Minibinder design against a Thorarchaeota glutaredoxin domain-containing protein

The starting design is a 71-residue helical minibinder that rests its first two helices, and the loop between them, on a glutaredoxin domain-containing protein from a Thorarchaeota archaeon. All structures and binding outcomes here are computed, not measured.

Target: MPIGQPFQNLYQQRSSQILQPIRRENVAAVARTEIYTAPECPHSKALKEFLNENKIPYDEKCVLTSPETLGELKEVSGQMAVPVTVIEGEAFVGFDRRAQRRIKRKLGV

Starting design: SDEEEEDLVKLLINLFRRYPSHKRFLKYIYKRLKDIYERTTNPEIKKEIEKVLKEIEERLRKIKEEKKKKQ

Folding the sequences together gives this model.
């Protein structure tokens, strides 16, 4: 965040990442994987690397983009923590070993 | 609003607690908390942020000391 910015500029929006080639079974699920992240967050970076390596398309929402996005985080996960992966309405908090296993199981990878 | 500010502060503090050993992330969290600290008119939020900023400073100092011992 640049020094001297007005208050409303504390939130910055991030757009979705360029999508990987989609397997046929994943076409209908393109909008079903969402991730909530924060800049410089180690596990948010690791989550994105994992999804990219497995060619899982996703939409990224940075929780520091707006109060609305942070509110979404609270509603989908009940926690003030990132990353959060949402697949078909089910939220997975974090990206430690347990979260990774659960996410892999849900995605079938 | 005060609720939105409280939520953002809570998120930033939780991120610090969850990832206390990642220098770049700690510096990011610190900057964001300091910006709120300087803007907020809520004395309870200001006091809480001041406490956490000191904790982050100490953690960053320890990380710097740990790197020097490996050289």
């Amino acid at each position: 965040m640049p020094i001297g910015q007005p208050f409303q500029n504390l939130y910055q929006q991030r757009s979705s990442q360029i999508l990987q080639p989609i397997r046929r079974e994943n076409v209908a699920a393109v909008a079903r994987t969402e991730i909530y992240t924060a800049p410089e967050c180690p596990h948010s970076k690791a989550l994105k690397e994992f999804l990219n390596e497995n060619k899982i398309p996703y939409d990224e929402k940075c929780v520091l983009t707006s109060p609305e996005t942070l509110g979404e985080l609270k509603e989908v996960s009940g926690q003030m923590a990132v990353p959060v992966t949402v697949i078909e309405g089910e939220a997975f908090v974090g990206f430690d070993r347990r979260a990774q296993r659960r996410i892999k199981r849900k995605l079938g990878v | 609003s005060d609720e939105e500010e409280e939520d953002l502060v809570k998120l930033l503090i939780n991120l610090f607690r969850r990832y206390p050993s990642h220098k770049r992330f700690l510096k990011y969290i610190y900057k964001r908390l300091k910006d709120i600290y300087e803007r907020t008119t809520n004395p309870e939020i200001k006091k809480e942020i001041e406490k956490v900023l000191k904790e982050i400073e100490e953690r960053l100092r320890k990380i710097k000391e740990e790197k020097k011992k490996k050289q």

Binder helix 1 lies along the target's P67, L70, K74 and M80–V82, with L11 amid nonpolar side chains. The binder's loop meets target C41–H43, and helix 2 covers target P39–P42 and L64. Below, residues belong to the binder unless marked as the target's. Each mutant is built on, and compared with, the best design so far.

1. The first mutant combines D7→E, L8→F, N14→F and Y28→N. D7 forms a salt bridge with target K74, L8 touches target Y11, N14 hydrogen-bonds to the target's M80 backbone, and Y28 covers target P39, E40 and L64. If these edits are applied, predicted binding drops sharply. E7 keeps the bridge, but F14 cannot make the hydrogen bond and N28 hardly reaches the target; either loss could contribute.

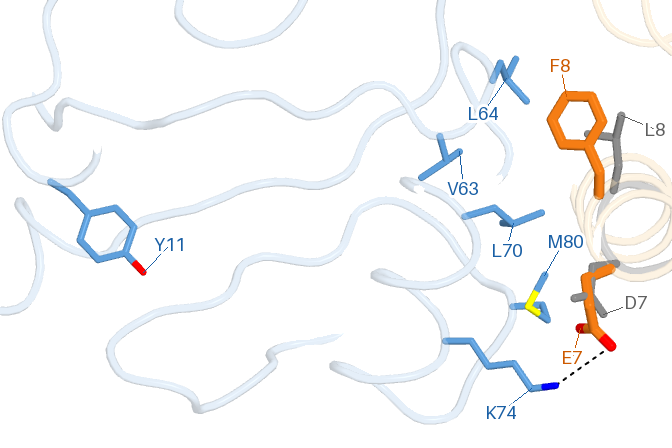
D7→E and L8→F near target L64, L70, K74 and M80, with old side chains gray, new ones orange and target residues blue. Throughout, dashed lines are the polar contacts of just the one model drawn; the text follows the consensus of the predictions, so the two can differ.

2. Y28→V shrinks the residue over target P39, E40 and L64, while K47→R changes a helix 3 position with no steady contact. After these edits, predicted affinity is higher. V28 touches only target E40, but L8, L11 and F25 gain target L70, A81 and A38, respectively. The smaller side chain may let its neighbors settle closer. Both edits carry forward.

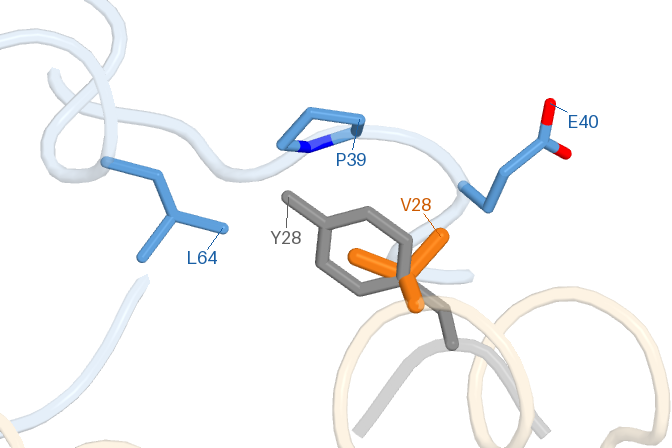
Y28→V beside target P39, E40 and L64.

3. F25→Y adds a hydroxyl to the ring covering target A38–P42, and R32→K shortens a side chain grazing target L64. Modeling suggests that the binder loses much of its affinity. K32 rests on target L64, but Y25 gives up target A38 and P39, perhaps because the hydroxyl fits poorly there.

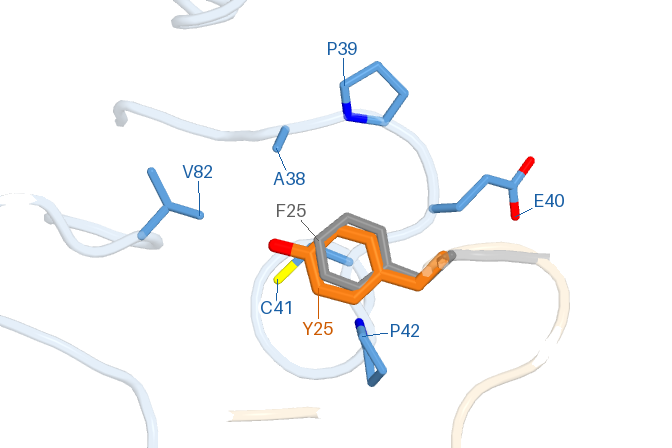
F25→Y against target A38–P42.

4. L11→F, N14→S, R18→F and R32→L come together. L11 contacts target V63, M80 and A81, and N14 bonds to the target backbone; R18 skims target H43 and D96, and R32 target L64. With these edits, computed binding falls steeply. The new nonpolar residues find contacts, but the pose shifts, S14 loses the hydrogen bond, and E4, D7 and K10 lose packing. The added grease seems to favor a different seating.

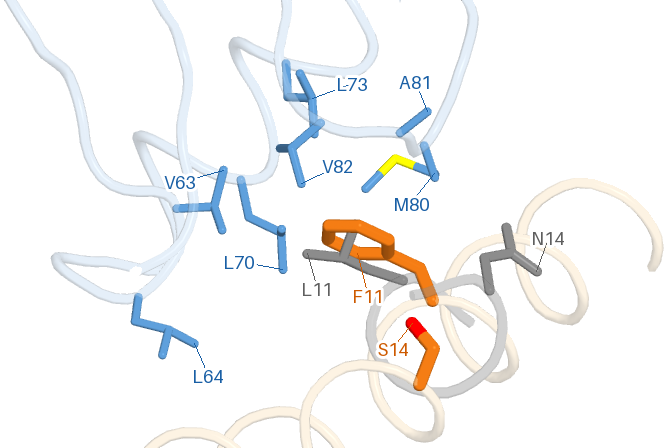
L11→F and N14→S near target V63, L70, L73 and M80–V82.

5. L12→F enlarges a residue that brushes target L64, and R24→N replaces the salt-bridge partner of target E40. Afterward, predicted affinity is much lower. F12 reaches target L64, but L11 loses target V63 and N24 scarcely meets target E40. Crowding and the missing charge are both plausible causes.

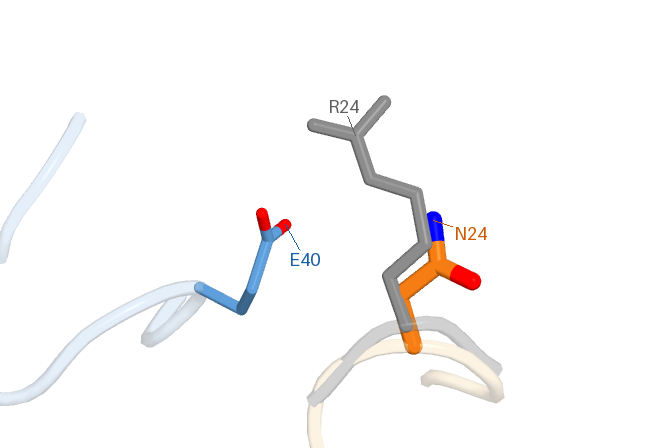
R24→N beside target E40.

6. E4→Q neutralizes a residue on target P67, and L11→F enlarges the one on target V63, M80 and A81. Modeling suggests that the binder loses affinity. F11 reaches further, including to target L73, yet D7 loses packing on target K74 and L15 on target V82. The ring may prop helix 1 away from the surface.

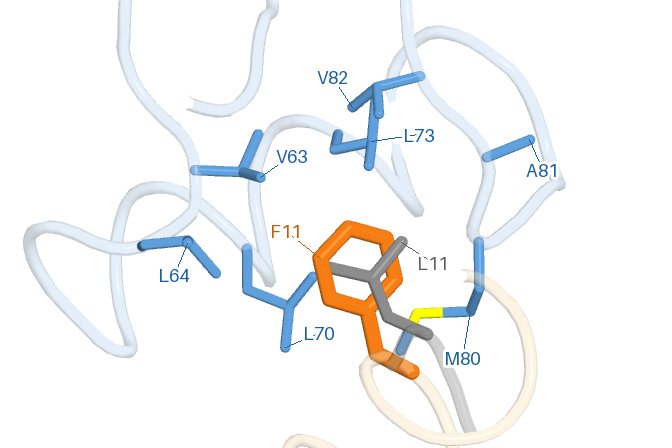
L11→F among target V63, L64, L70, L73 and M80–V82.

7. E4→F, K10→W, H22→F and F25→W put large rings at positions touching target P67, M80, P42 and A38–P42, respectively. If they are applied, predicted binding goes far down. F4, F22 and W25 retain their partners, but W10 makes no steady contact and N14 loses its hydrogen bond. The combined bulk probably unsettles helix 1.

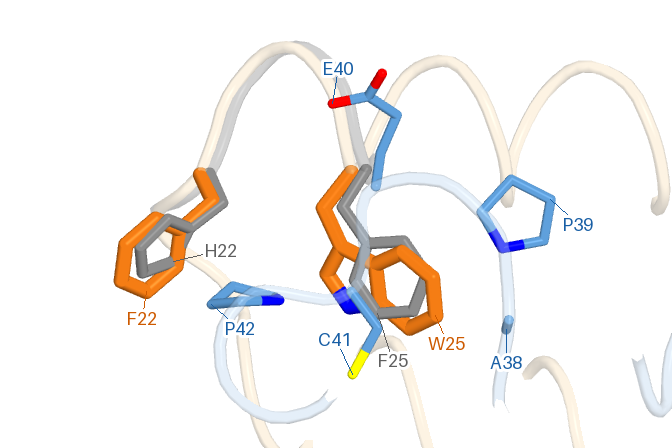
F25→W and H22→F over target A38–P42.

8. D7→Q, L11→R, L15→W and F25→V alter the bridge to target K74 and the packing on target V63, V82 and A38–P42. After them, predicted affinity is far lower. No reliable binding geometry emerges. A charge in L11's nonpolar site is one likely problem, though the edits cannot be separated.

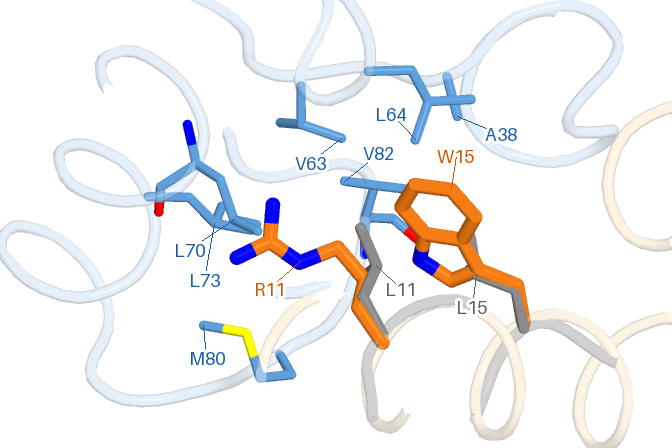
L11→R and L15→W laid onto the earlier design's pose, near target V63, L70, M80 and V82.

9. R18→S trims a residue skimming target H43 and D96. Y19→M replaces a ring that lies on target C41–H43 and hydrogen-bonds to that histidine. Modeling suggests that the binder retains about the same affinity. S18 makes no steady contact, while M19 preserves the packing, so the hydrogen bond appears dispensable. Neither edit is kept.

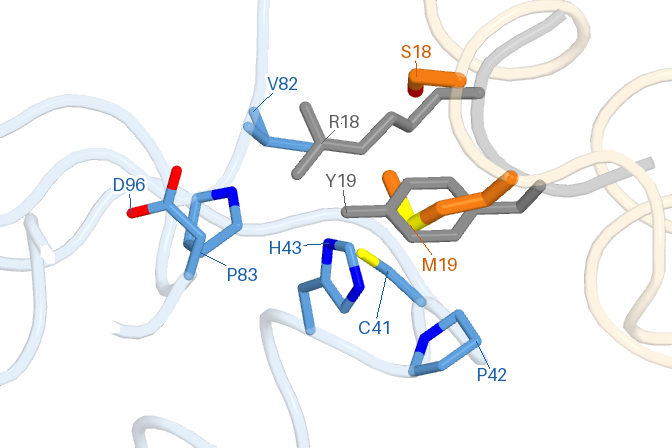
Y19→M and R18→S near target C41–H43 and D96.

10. R18→Y, Y19→I, R24→K and F25→L rework the residues facing target A38–H43. If they are applied, computed binding drops heavily. Y18 finds no steady partner, I19 loses target C41, K24 forms no salt bridge, and L25 keeps only target E40 and C41. Thinner coverage of this stretch is the likely cost.

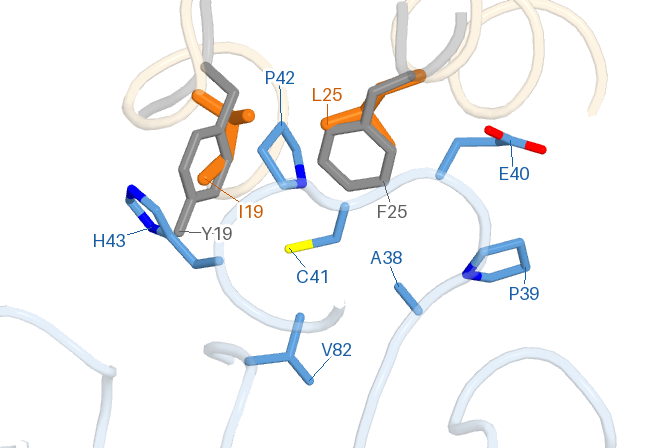
F25→L and Y19→I along target A38–H43.

11. E4→W, H22→F, V28→A and R32→K change residues beside target P67, P42, E40 and L64, respectively. After these edits, predicted affinity is much lower. Both rings keep their prolines and K32 bonds to the target's L64 backbone, while A28 nearly leaves the interface. That small loss does not clearly explain so large a drop.

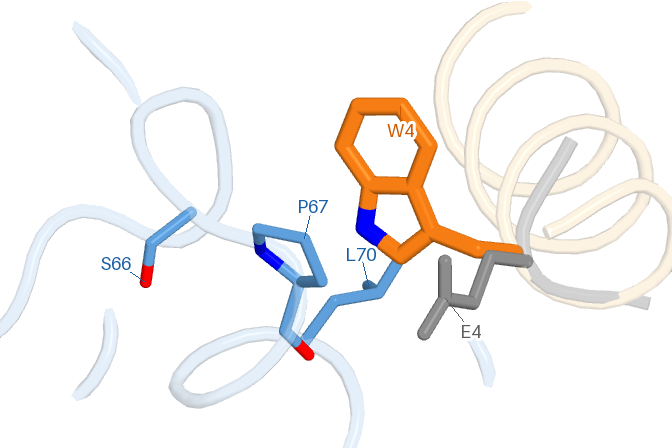
E4→W near target S66, P67 and L70.

12. E4→I changes the residue on target P67, and L12→F the one brushing target L64. Modeling suggests a large loss of affinity. I4 stays on the proline and F12 contacts the leucine, but L11 loses target V63, as in mutant 5. The repeat suggests that F12 displaces its neighbor.

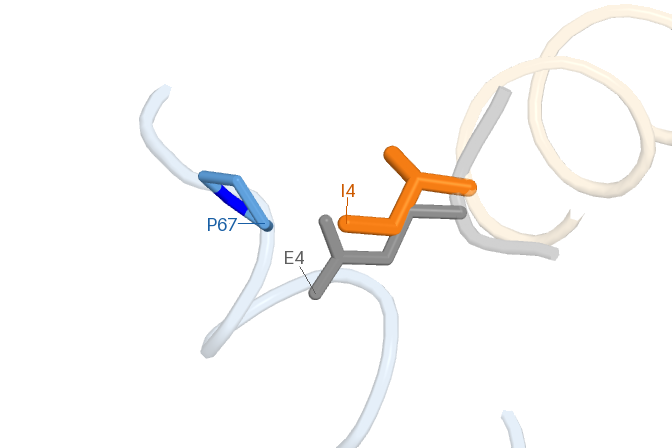
E4→I beside target P67.

13. Y19→F removes the hydroxyl bonded to target H43, and F25→H puts a smaller, polar ring over target A38–P42. With both applied, predicted binding stays about flat. F19 keeps its packing, and H25 holds target E40–P42 while releasing A38 and P39. A compact ring may suffice here. Neither edit is kept.

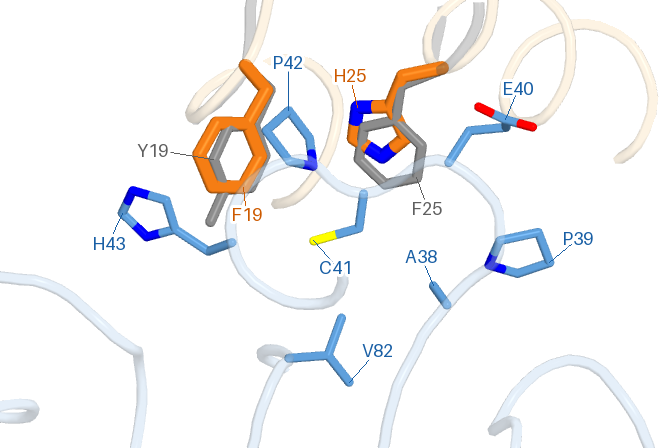
F25→H and Y19→F along target A38–H43.

14. D7→M replaces the salt-bridge partner of target K74, and V28→Y restores the starting residue beside target E40. Afterward, predicted affinity is far lower. M7 turns to target L70, and Y28 regains its old contacts. Losing the charge pair probably adds to the cost of partly reversing mutant 2.

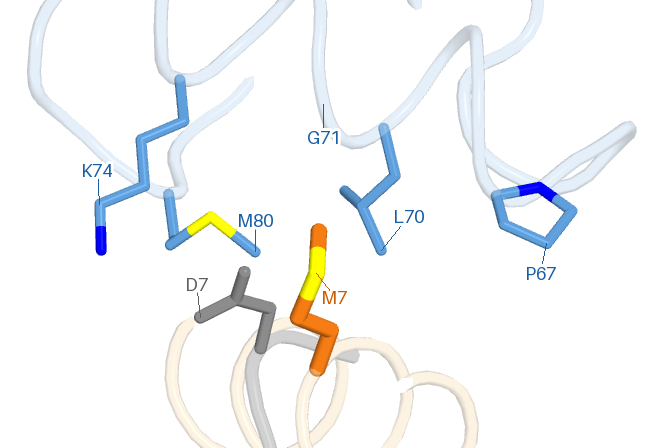
D7→M near target L70, K74 and M80.

15. K10→D, R18→I, R24→T and F25→V affect residues near target M80, H43, E40 and A38–P42, respectively. Modeling suggests that the binder loses affinity. D10 still touches target M80 and I18 has no steady contact, while T24 and V25 reach only target E40, without a salt bridge. Valine seems too short to replace the ring.

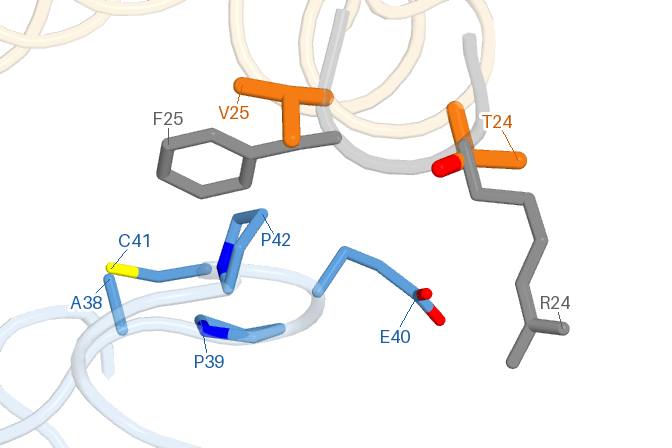
F25→V and R24→T against target A38–P42.

16. L8→I changes the branching of a residue on target L70, and H22→L replaces the ring on target P42. If they are applied, predicted binding falls sharply. Both keep their partners, and only R24's packing on target E40 disappears. The contacts leave this drop largely unexplained.

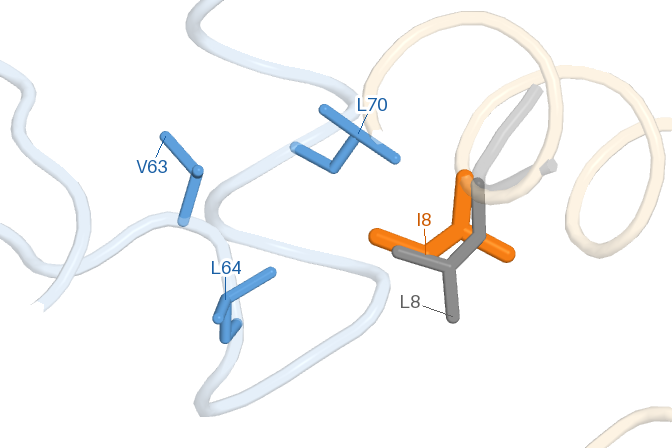
L8→I near target V63, L64 and L70.

17. L11→R and L15→Y replace the leucines on target V63, M80, A81 and V82. After these edits, computed affinity is far lower. As in mutant 8, the binder has no dependable placement. Charge and bulk probably suit this nonpolar patch poorly.

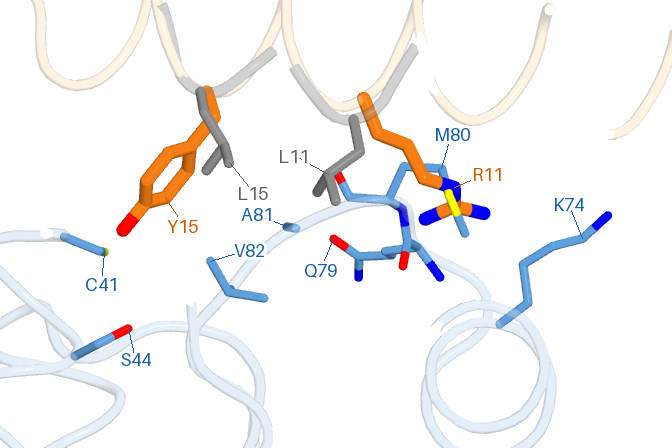
L11→R and L15→Y laid onto the earlier design's pose, near target K74 and Q79–V82.

18. L8→M, K10→E, Y19→F and R32→K change residues at target L70, M80, C41–H43 and L64, respectively. Modeling suggests that the binder gains affinity. M8 spans target L64 and L70, K32 bonds to the target's L64 backbone, V28 gains target P39, and E10 and F19 preserve their packing. Flexible methionine may fill the space better, but no edit is isolated, and K32 also appears in mutants 3 and 11. All four carry forward.

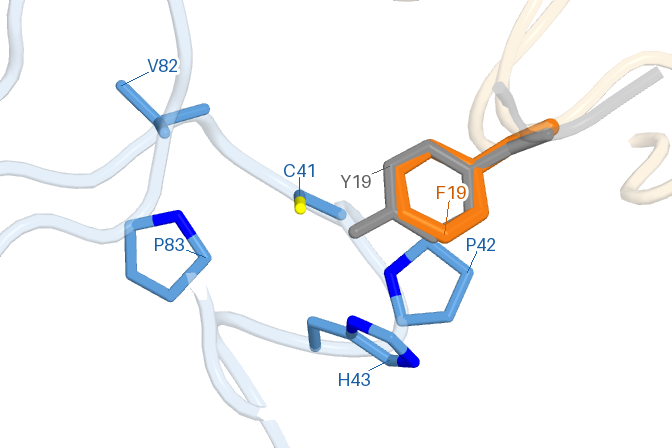
Y19→F against target C41–H43.

19. L15→F, F25→W, V28→A and K32→Y alter contacts with target V82, A38–P42, P39–E40 and the L64 backbone, respectively. If they are applied, predicted binding goes far down. No trustworthy pose remains. The same holds for every mutant with a ring at position 15, suggesting limited room there, though other edits always accompany it.

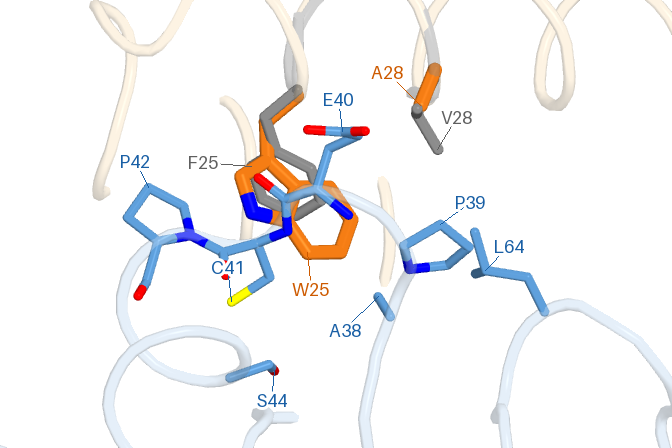
F25→W and V28→A laid onto the earlier design's pose, near target A38–P42 and L64.

The best design overall is mutant 18, carrying L8→M, K10→E, Y19→F, Y28→V, R32→K and K47→R. It is predicted to bind far better than the start, with a confidently modeled interface.

Final design: SDEEEEDMVELLINLFRRFPSHKRFLKVIYKKLKDIYERTTNPEIKREIEKVLKEIEERLRKIKEEKKKKQ

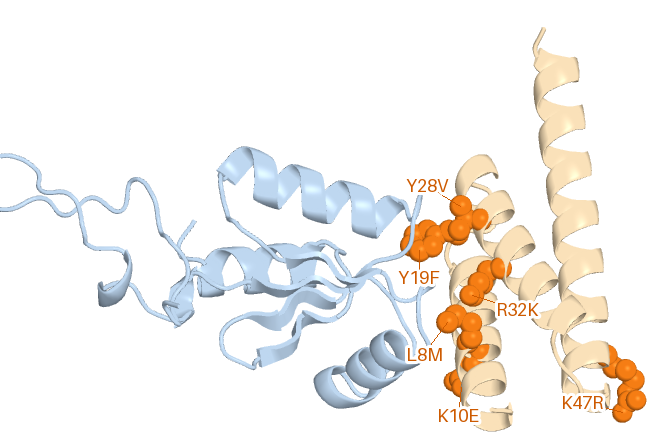
The final complex, with the target pale blue, the binder pale orange and side chains that differ from the start as orange spheres.

The predictions favor moderately sized nonpolar side chains at the center of helix 1: leucine at 11 and 15 against target V63 and M80–V82, and methionine at 8 across target L64 and L70. Around them, they favor D7 paired with target K74, and N14 and K32 bonded to the target backbone at M80 and L64. Over target A38–H43, they favor phenylalanine at 19 and 25, with valine at 28. Methionine at 19 and histidine at 25 appear tolerated.

The predictions argue against rings at 11, 12 and 15, arginine at 11, and larger rings or aliphatic residues at 25. E4, H22 and R24 are best left alone, since every mutant replacing them fares worse in the models. Because edits always come in groups, these preferences remain inferences, but added bulk repeatedly gains a local contact while costing others nearby.